# Mutants of a minibinder against a probable glycine cleavage system H protein

The target is the probable glycine cleavage system H protein of *Thermococcus gammatolerans*.

Target sequence: MIEVGEYKVKEGLYYTKDHEWAKVLDDGTVLVGITDYAQKELGDLAYVELPEVGKEVNKGDVLCEIESVKAVSEVYAPVSGEVIEVNEALEDSPELLNEDPYENWIAKLKPSNLDEELKELMDAEAYAKYLESL

Starting binder sequence: GNGPVLSEKELRRAKNYIRLLAKRIPTLDPEIIVERVLYRLETESRFFRKLGISRSRLVAIIREVVEEEIERRRQ

Folding the sequences together gives this model.
Amino acid sequence: MIEVGEYKVKEGLYYTKDHEWAKVLDDGTVLVGITDYAQKELGDLAYVELPEVGKEVNKGDVLCEIESVKAVSEVYAPVSGEVIEVNEALEDSPELLNEDPYENWIAKLKPSNLDEELKELMDAEAYAKYLESL
Amino acid sequence: GNGPVLSEKELRRAKNYIRLLAKRIPTLDPEIIVERVLYRLETESRFFRKLGISRSRLVAIIREVVEEEIERRRQ
């Protein structure tokens, strides 16, 4: 775990500039979530509009929306793929994203262009440096 | 017309959302809290927009939660 001021950055993940993370699993599927920075900036989460299983997205498309006490925000797809599973616990307990955003993934993707698209993402050290520049 | 009937789960989620918003409004005037919560939910929330409930039903739910919050503050 890397720390940037009050923000935590988990090692072993890929990151976007929009504060999403991607975890590549051993079976080649990808978990997607929001970072500790994102959840702290959003404040208390009130609602997660989970994507439909079967939804196809391109990298950078809106994957889903989340609503906090401060704002409504989009979660952008870090890689292209198909949504094959969603974390249904977030429907009743959106505050899990505040408690541990790295343990509480939002959606699982079957990626369609993973090797190329990972090259465009930051690793934990690069994301930590990006946070320092904000 | 009549809006859809909320499931028990949908109603719980709606009340929890309203409670989070109401807690951030630091007045004991229930009409101010109701007005601000209603404005936020009608203009910004996709959750409440998708519920499709009538405005009068939404206001009734907001008032119930706001009354609970004011009672909590008074101790």
């Amino acid at each position: 775990m890397i720390e940037v001021g009050e923000y935590k950055v988990k090692e072993g993940l890929y990151y976007t500039k929009d504060h999403e993370w991607a975890k590549v699993l051993d079976d080649g599927t990808v978990l997607v979530g929001i970072t500790d920075y994102a959840q702290k900036e959003l404040g208390d989460l009130a609602y997660v509009e989970l994507p439909e299983v079967g939804k196809e997205v391109n990298k950078g498309d809106v994957l889903c929306e989340i609503e906090s006490v401060k704002a409504v925000s989009e979660v952008y797809a870090p890689v292209s793929g198909e949504v094959i599973e969603v974390n249904e616990a977030l429907e009743d307990s959106p505050e899990l994203l505040n408690e541990d955003p790295y343990e509480n993934w939002i959606a699982k993707l079957k990626p369609s262009n993973l090797d190329e698209e990972l090259k465009e993402l930051m690793d934990a050290e690069a994301y930590a440096k990006y946070l320092e520049s904000l | 017309g009549n809006g859809p009937v909320l499931s028990e789960k949908e109603l719980r989620r709606a009340k929890n959302y309203i409670r989070l918003l109401a807690k951030r409004i630091p007045t004991l005037d229930p009409e101010i809290i109701v007005e601000r919560v209603l404005y936020r939910l009608e203009t910004e929330s996709r959750f409440f927009r998708k519920l499709g409930i009538s405005r009068s039903r939404l206001v009734a739910i907001i008032r119930e939660v706001v009354e609970e919050e004011i009672e909590r503050r008074r101790q």

All structures and binding outcomes described here are computed predictions, not measurements.

## 1. K9S and Y17W

The starting binder serves as the working design, and both mutations fall in its first helix. K9 forms a salt bridge with target D92, while Y17 lies against target A46, Y47 and E67 and hydrogen-bonds to E67.

The mutant is predicted to grip the target far less tightly and is discarded. No reliable bound structure emerges. Serine lacks lysine's charge and reach, and tryptophan is bulkier than tyrosine and has no hydroxyl, so either could be responsible.

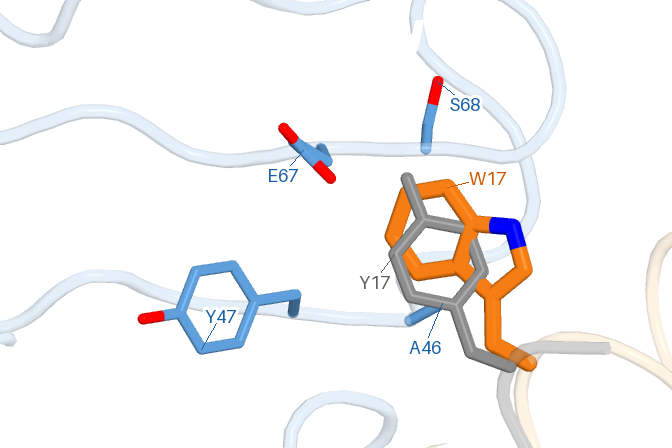
Y17W near target A46, Y47, E67 and S68, with the old side chain in gray, the new one in orange and target residues in blue. These views use one predicted model apiece and draw its polar contacts as dashes; the text follows the consensus of the predictions, so the two can differ.

## 2. R13Y, R24F and R40L

Three binder arginines are replaced. R13 forms salt bridges with target E91 and D92, R24 rests on target V69, and R40, in helix 2, hydrogen-bonds to the backbone of target S68 and V69.

Of the two, the working design is by far the better predicted binder. The mutant cannot be placed with confidence. Removing three positive charges opposite an acidic target may contribute, as may the inability of leucine's side chain to donate hydrogen bonds.

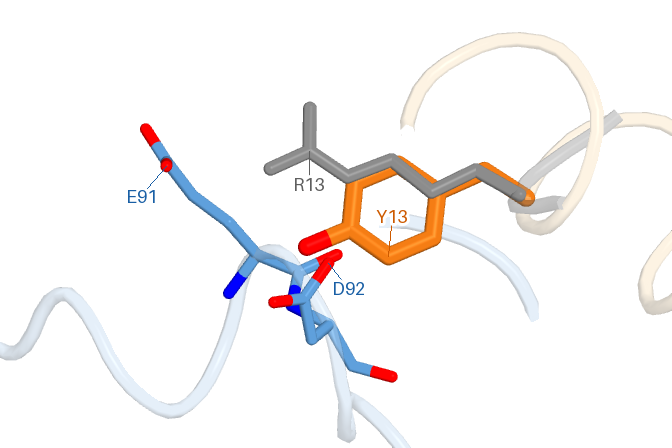
R13Y, overlaid on the earlier design's pose, with target E91 and D92.

## 3. Y17H and L20T

These mutations lie a helical turn apart. Binder Y17 covers target A46, Y47 and E67, and binder L20 sits against target D44 and A46.

In the model, this mutant behaves as a severely compromised binder and is set aside. Its pose is uncertain. Both replacements are smaller and more polar, which may leave too little nonpolar surface over target A46.

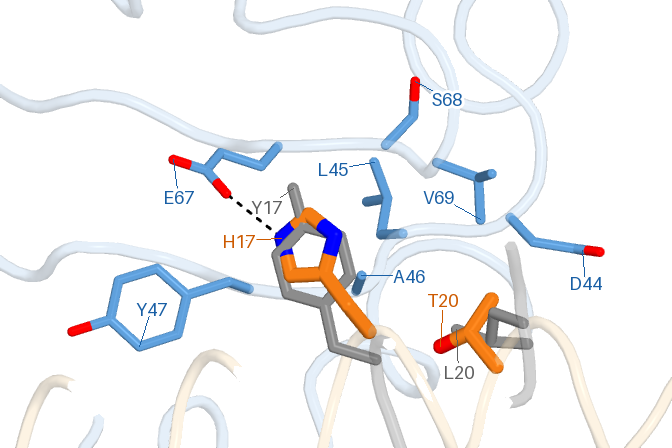
Y17H and L20T with target D44, A46, Y47 and E67.

## 4. R13Y, L20I and K50E

Binder R13 pairs with target E91 and D92, and L20 contacts target D44 and A46. K50, in helix 3, forms a salt bridge with target E49.

The predicted verdict is a large loss, and the working design stands. No dependable complex is obtained. K50E would put a negative charge opposite target E49, making repulsion plausible, although the other mutations may share the blame.

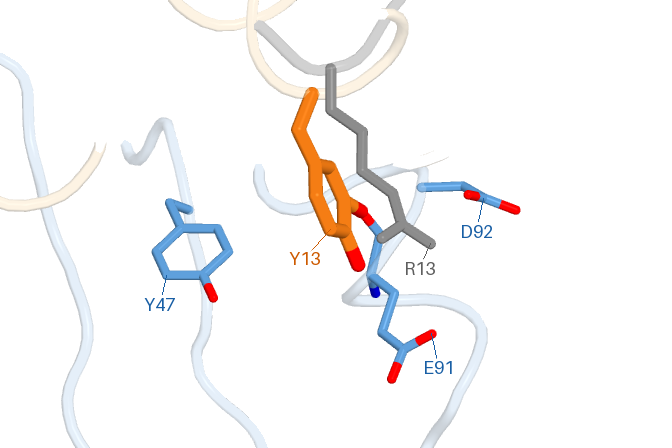
R13Y with target Y47, E91 and D92.

## 5. N16K and E67R

Neither binder N16, in helix 1, nor binder E67, in helix 4, has a persistent contact with the target.

This form is predicted to grip the target more tightly and becomes the working design. K16 hydrogen-bonds to the backbone of target D92 and forms a salt bridge with target E95, while binder R67 makes no lasting contact. The long, cationic lysine probably helps by reaching an unused acidic site. E67R could also improve overall charge complementarity, and the two effects are not separated.

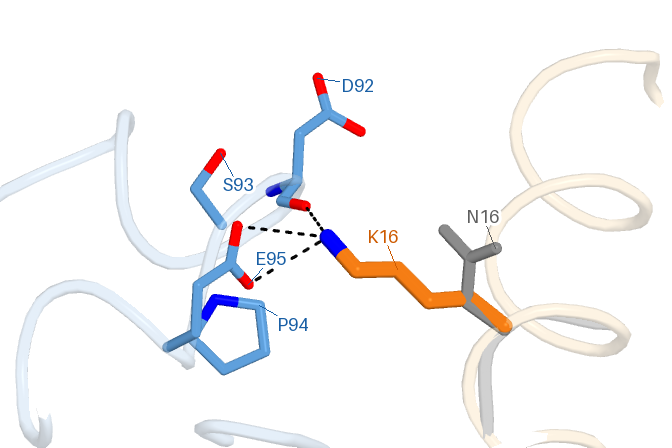
N16K with target D92, S93, P94 and E95.

## 6. Y17R and R40F

Binder Y17 lies over target A46 and Y47 and hydrogen-bonds to target E67. Binder R40 bonds to the target backbone in the S68–V69 stretch.

The prediction strongly prefers the working design to this mutant, for which no trustworthy pose is found. Net charge is unchanged, suggesting that the placement of each group matters. Arginine may not reproduce the packing of the tyrosine ring, and phenylalanine has no side-chain donor for the target backbone.

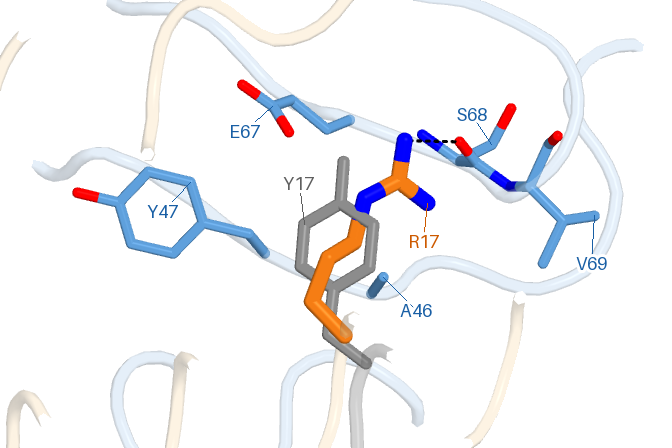
Y17R with target A46, Y47, E67, S68 and V69.

## 7. R13I and E44M

Binder R13 forms salt bridges with target E91 and D92. Binder E44, in helix 2, only grazes target E67 and V72.

This mutant is modelled as an improved binder, and both mutations are carried forward. I13 packs against target Y47 and E91, and M44 against target A71. Binder K9 gains a salt bridge to target E91, while binder R46 gains contact with target V72 and loses its bridge to E49. Added nonpolar packing and the removal of an acid near target E67 may together outweigh the lost bridges.

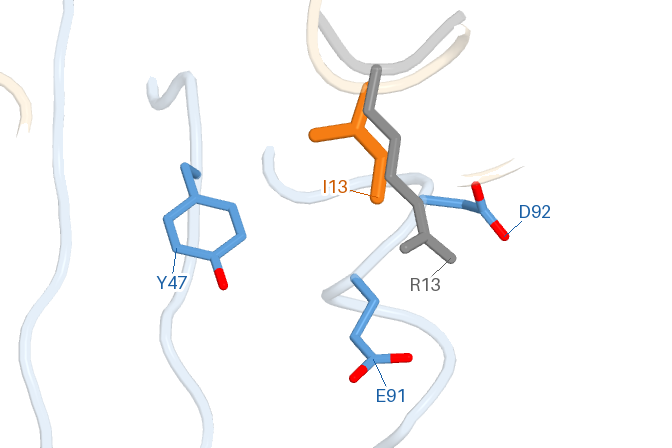
R13I with target Y47, E91 and D92.

## 8. I13F, R24L and R40I

In the working design, I13 contacts target Y47 and E91, R24 rests on target V69, and R40 hydrogen-bonds to the backbone of target S68.

The computed result is a heavy loss, so none of these mutations is kept. The binding mode is unresolved. Phenylalanine may fit poorly where isoleucine sits, and the other replacements remove hydrogen-bond donors from the region of target S68 and V69.

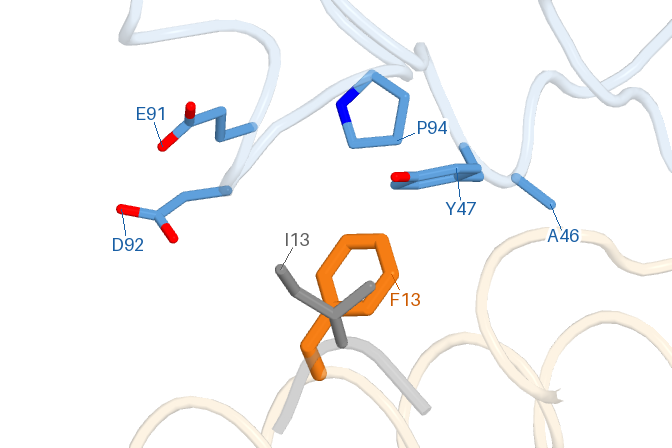
I13F with target A46, Y47, E91, D92 and P94.

## 9. L20F, L21F and R40L

Binder L20 touches target D44, A46 and V69, and its neighbour L21 also touches V69. Binder R40 bonds to the target S68 backbone.

The mutant is expected to hold the target much more weakly and is dropped. It yields no convincing pose. Two adjacent rings may crowd target V69, but the loss of R40, common to several unsuccessful mutants, could suffice.

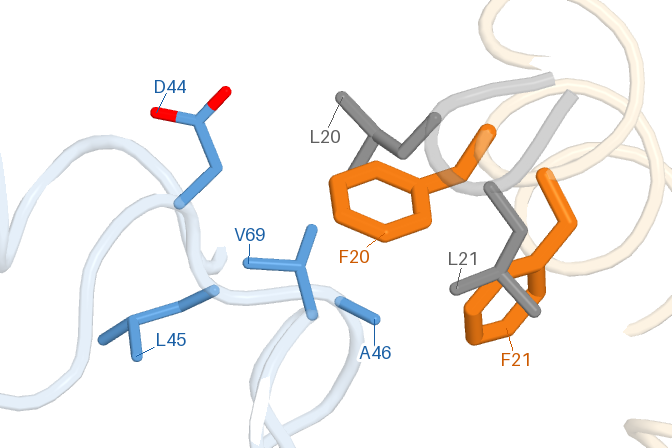
L20F and L21F with target D44, L45, A46 and V69.

## 10. Y17V, L21P and R40N

Binder Y17 spans target A46, Y47 and E67, L21 leans on target V69, and R40 bonds to the target S68 backbone.

Between this mutant and the working design, the model favors the working design by a wide margin. The mutant's placement is unreliable. Proline probably distorts helix 1, valine lacks tyrosine's ring and hydroxyl, and asparagine may be too short to replace R40.

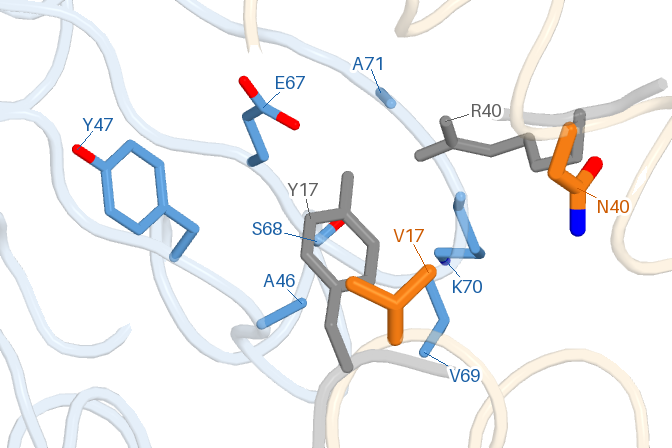
Y17V and R40N, overlaid on the earlier design's pose, with target A46, Y47, E67, S68 and V69.

## 11. R24I and F47D

Binder R24 contacts target V69. Binder F47, in helix 3, packs against target Y47, and its backbone hydrogen-bonds to target E67.

The mutant is computed to be a badly impaired binder and is not retained. No well-defined complex results. Aspartate removes an aromatic contact and brings negative charge near target E67, a likely penalty, though R24I may add to it.

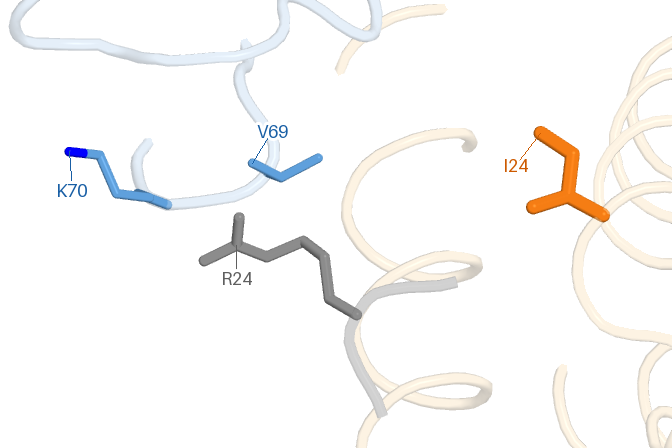
R24I, overlaid on the earlier design's pose, with target V69 and K70.

## 12. R12N, Y17F and M44L

Binder R12 forms a salt bridge with target D92, and M44 packs against target A71. Binder Y17 contacts target A46, Y47 and E67, hydrogen-bonding to the last.

The predicted verdict is a large loss, leaving the working design unchanged. N12 has no stable contact, and L44 only brushes target E67, K70 and V72. F17 still touches target A46 and E67 but loses both the hydrogen bond and the Y47 contact. A new salt bridge from binder R40 to target E67 evidently does not compensate. The tyrosine hydroxyl may matter, but all three sites lose interactions together.

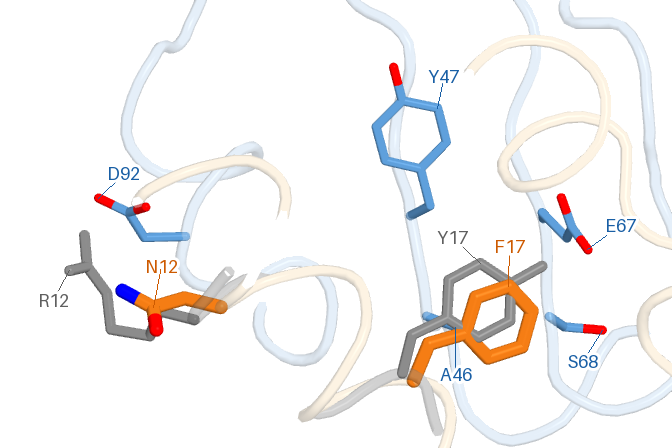
Y17F and R12N with target A46, Y47, E67, S68 and D92.

## 13. I13Y and R40H

Binder I13 sits against target Y47 and E91, and binder R40 donates a hydrogen bond to the target S68 backbone.

This form is predicted to bind far less tightly and is rejected. Y13 contacts target E91 and D92 and hydrogen-bonds to D92, but no longer touches Y47. H40 rests on target V69 without the backbone bond, and binder K9 stops packing against target E91. The new hydrogen bond appears to be worth less than the interactions surrendered.

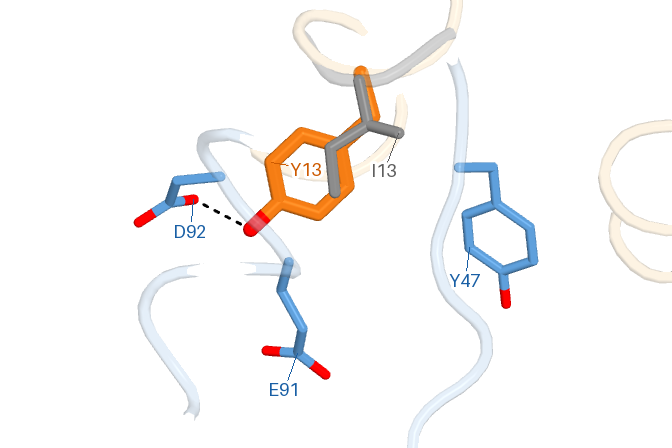
I13Y with target Y47, E91 and D92.

## 14. L20I and S45A

Binder L20 contacts target D44, A46 and V69. Binder S45, in the loop before helix 3, hydrogen-bonds to target E67.

The working design is much the stronger predicted binder and stays in place. I20 retains only the contact with target A46, and A45 scarcely reaches target E67. Binder R24 gains a salt bridge to target D44, while K9 loses packing against target E91. The missing serine hydroxyl is a plausible cause, although reduced packing at position 20 cannot be excluded.

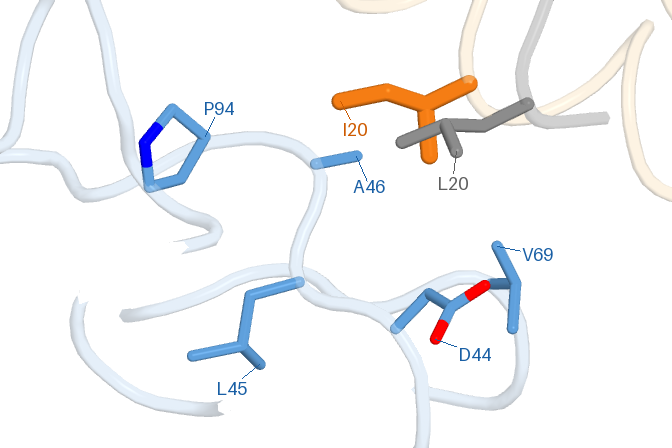
L20I with target D44, L45, A46, V69 and P94.

## 15. L20V, R24N and K50R

Binder L20 touches target D44, A46 and V69, R24 rests on target V69, and K50 pairs with target E49.

The mutant behaves computationally as a better binder and becomes the working design. V20 keeps target D44 and A46 but gives up V69. N24 still contacts target V69 and adds a hydrogen bond to target D44, while R50 preserves the bridge to E49. The new bond may explain the gain, though no mutation is tested alone. The contacts leave open whether valine is itself better than isoleucine or threonine at position 20.

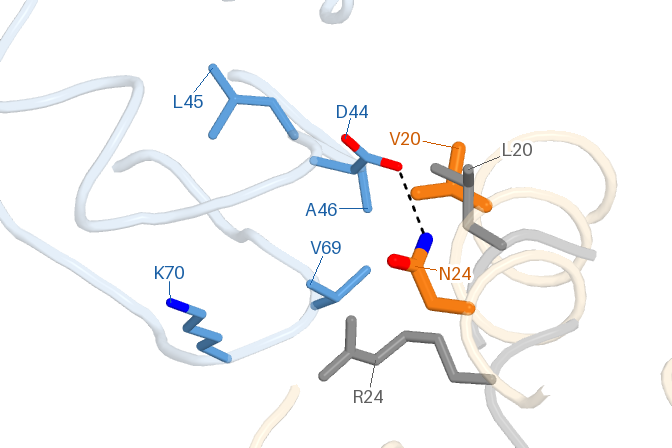
L20V and R24N with target D44, L45, A46, V69 and K70.

## 16. P30V, R46K and I53M

Binder P30, in helix 2, and I53, in a loop, have no sustained target contacts. Binder R46 packs against target E65 and V72, forms salt bridges with E65 and E74, and bonds through its backbone to target E67.

The predicted verdict is neutral, and the working design is retained. K46 keeps these interactions except the bridge to target E74, while V30 and M53 remain unengaged. That bridge therefore seems dispensable when a long, cationic side chain is preserved.

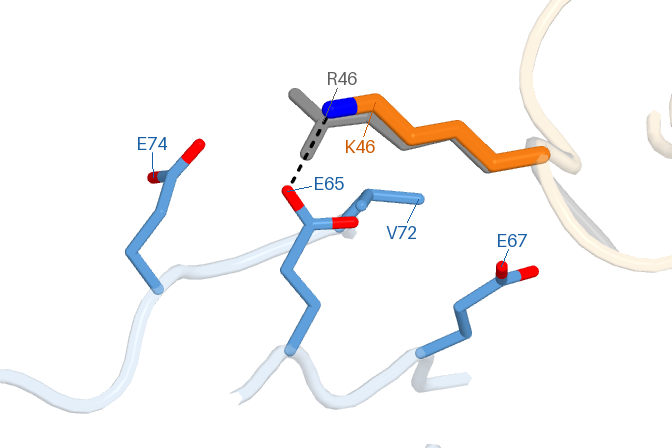
R46K with target E65, E67, V72 and E74.

## 17. I13H and Y17E

Binder I13 contacts target Y47 and E91. Binder Y17 packs against target A46, Y47 and E67 and hydrogen-bonds to E67.

The mutant is predicted to grip the target far more weakly and is discarded. Its bound arrangement cannot be established. Glutamate would probably repel target E67, and both mutations remove nonpolar surface facing target Y47.

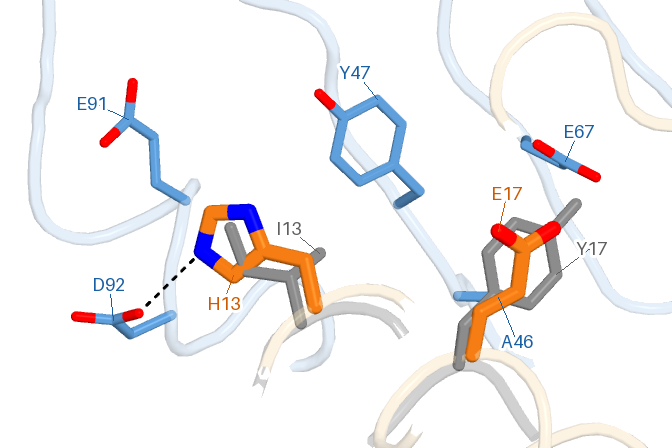
Y17E and I13H with target A46, Y47, E67, E91 and D92.

## The resulting design and the target's preferences

The best design is mutant 15, which differs from the start by R13I, N16K, L20V, R24N, E44M, K50R and E67R. It is predicted to bind far better than the starting binder, with a confidently modelled interface.

Final binder sequence: GNGPVLSEKELRIAKKYIRVLAKNIPTLDPEIIVERVLYRLETMSRFFRRLGISRSRLVAIIREVVREEIERRRQ

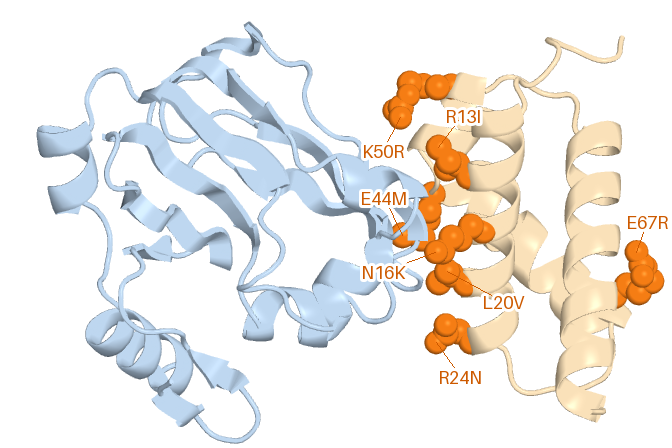
The final complex, with the target in pale blue, the binder in pale orange and side chains that differ from the start as orange spheres.

The predictions favor nonpolar packing bordered by positive charge. Binder I13, Y17, V20 and F47 cover target A46 and Y47, while L21 meets target V69 and M44 meets target A71. Long, basic side chains at binder positions 9, 12 and 16 pair with target E91, D92 and E95, respectively. Arginine or lysine at binder position 46 faces target E65, and either at position 50 faces target E49.

They also favor well-placed hydrogen bonds: from binder Y17, S45 and the backbone of positions 46 and 47 to target E67, from R40 to the target S68–V69 backbone, and from N24 to target D44. Every mutant that replaces Y17 or R40 is predicted to bind far worse, although each carries other mutations too.

With the same caveat, the predictions disfavor aromatic rings at binder positions 13, 20 and 21, purely hydrophobic side chains at 24, proline within helix 1, and acidic residues at 17, 47 or 50, where they would face the target's own glutamates.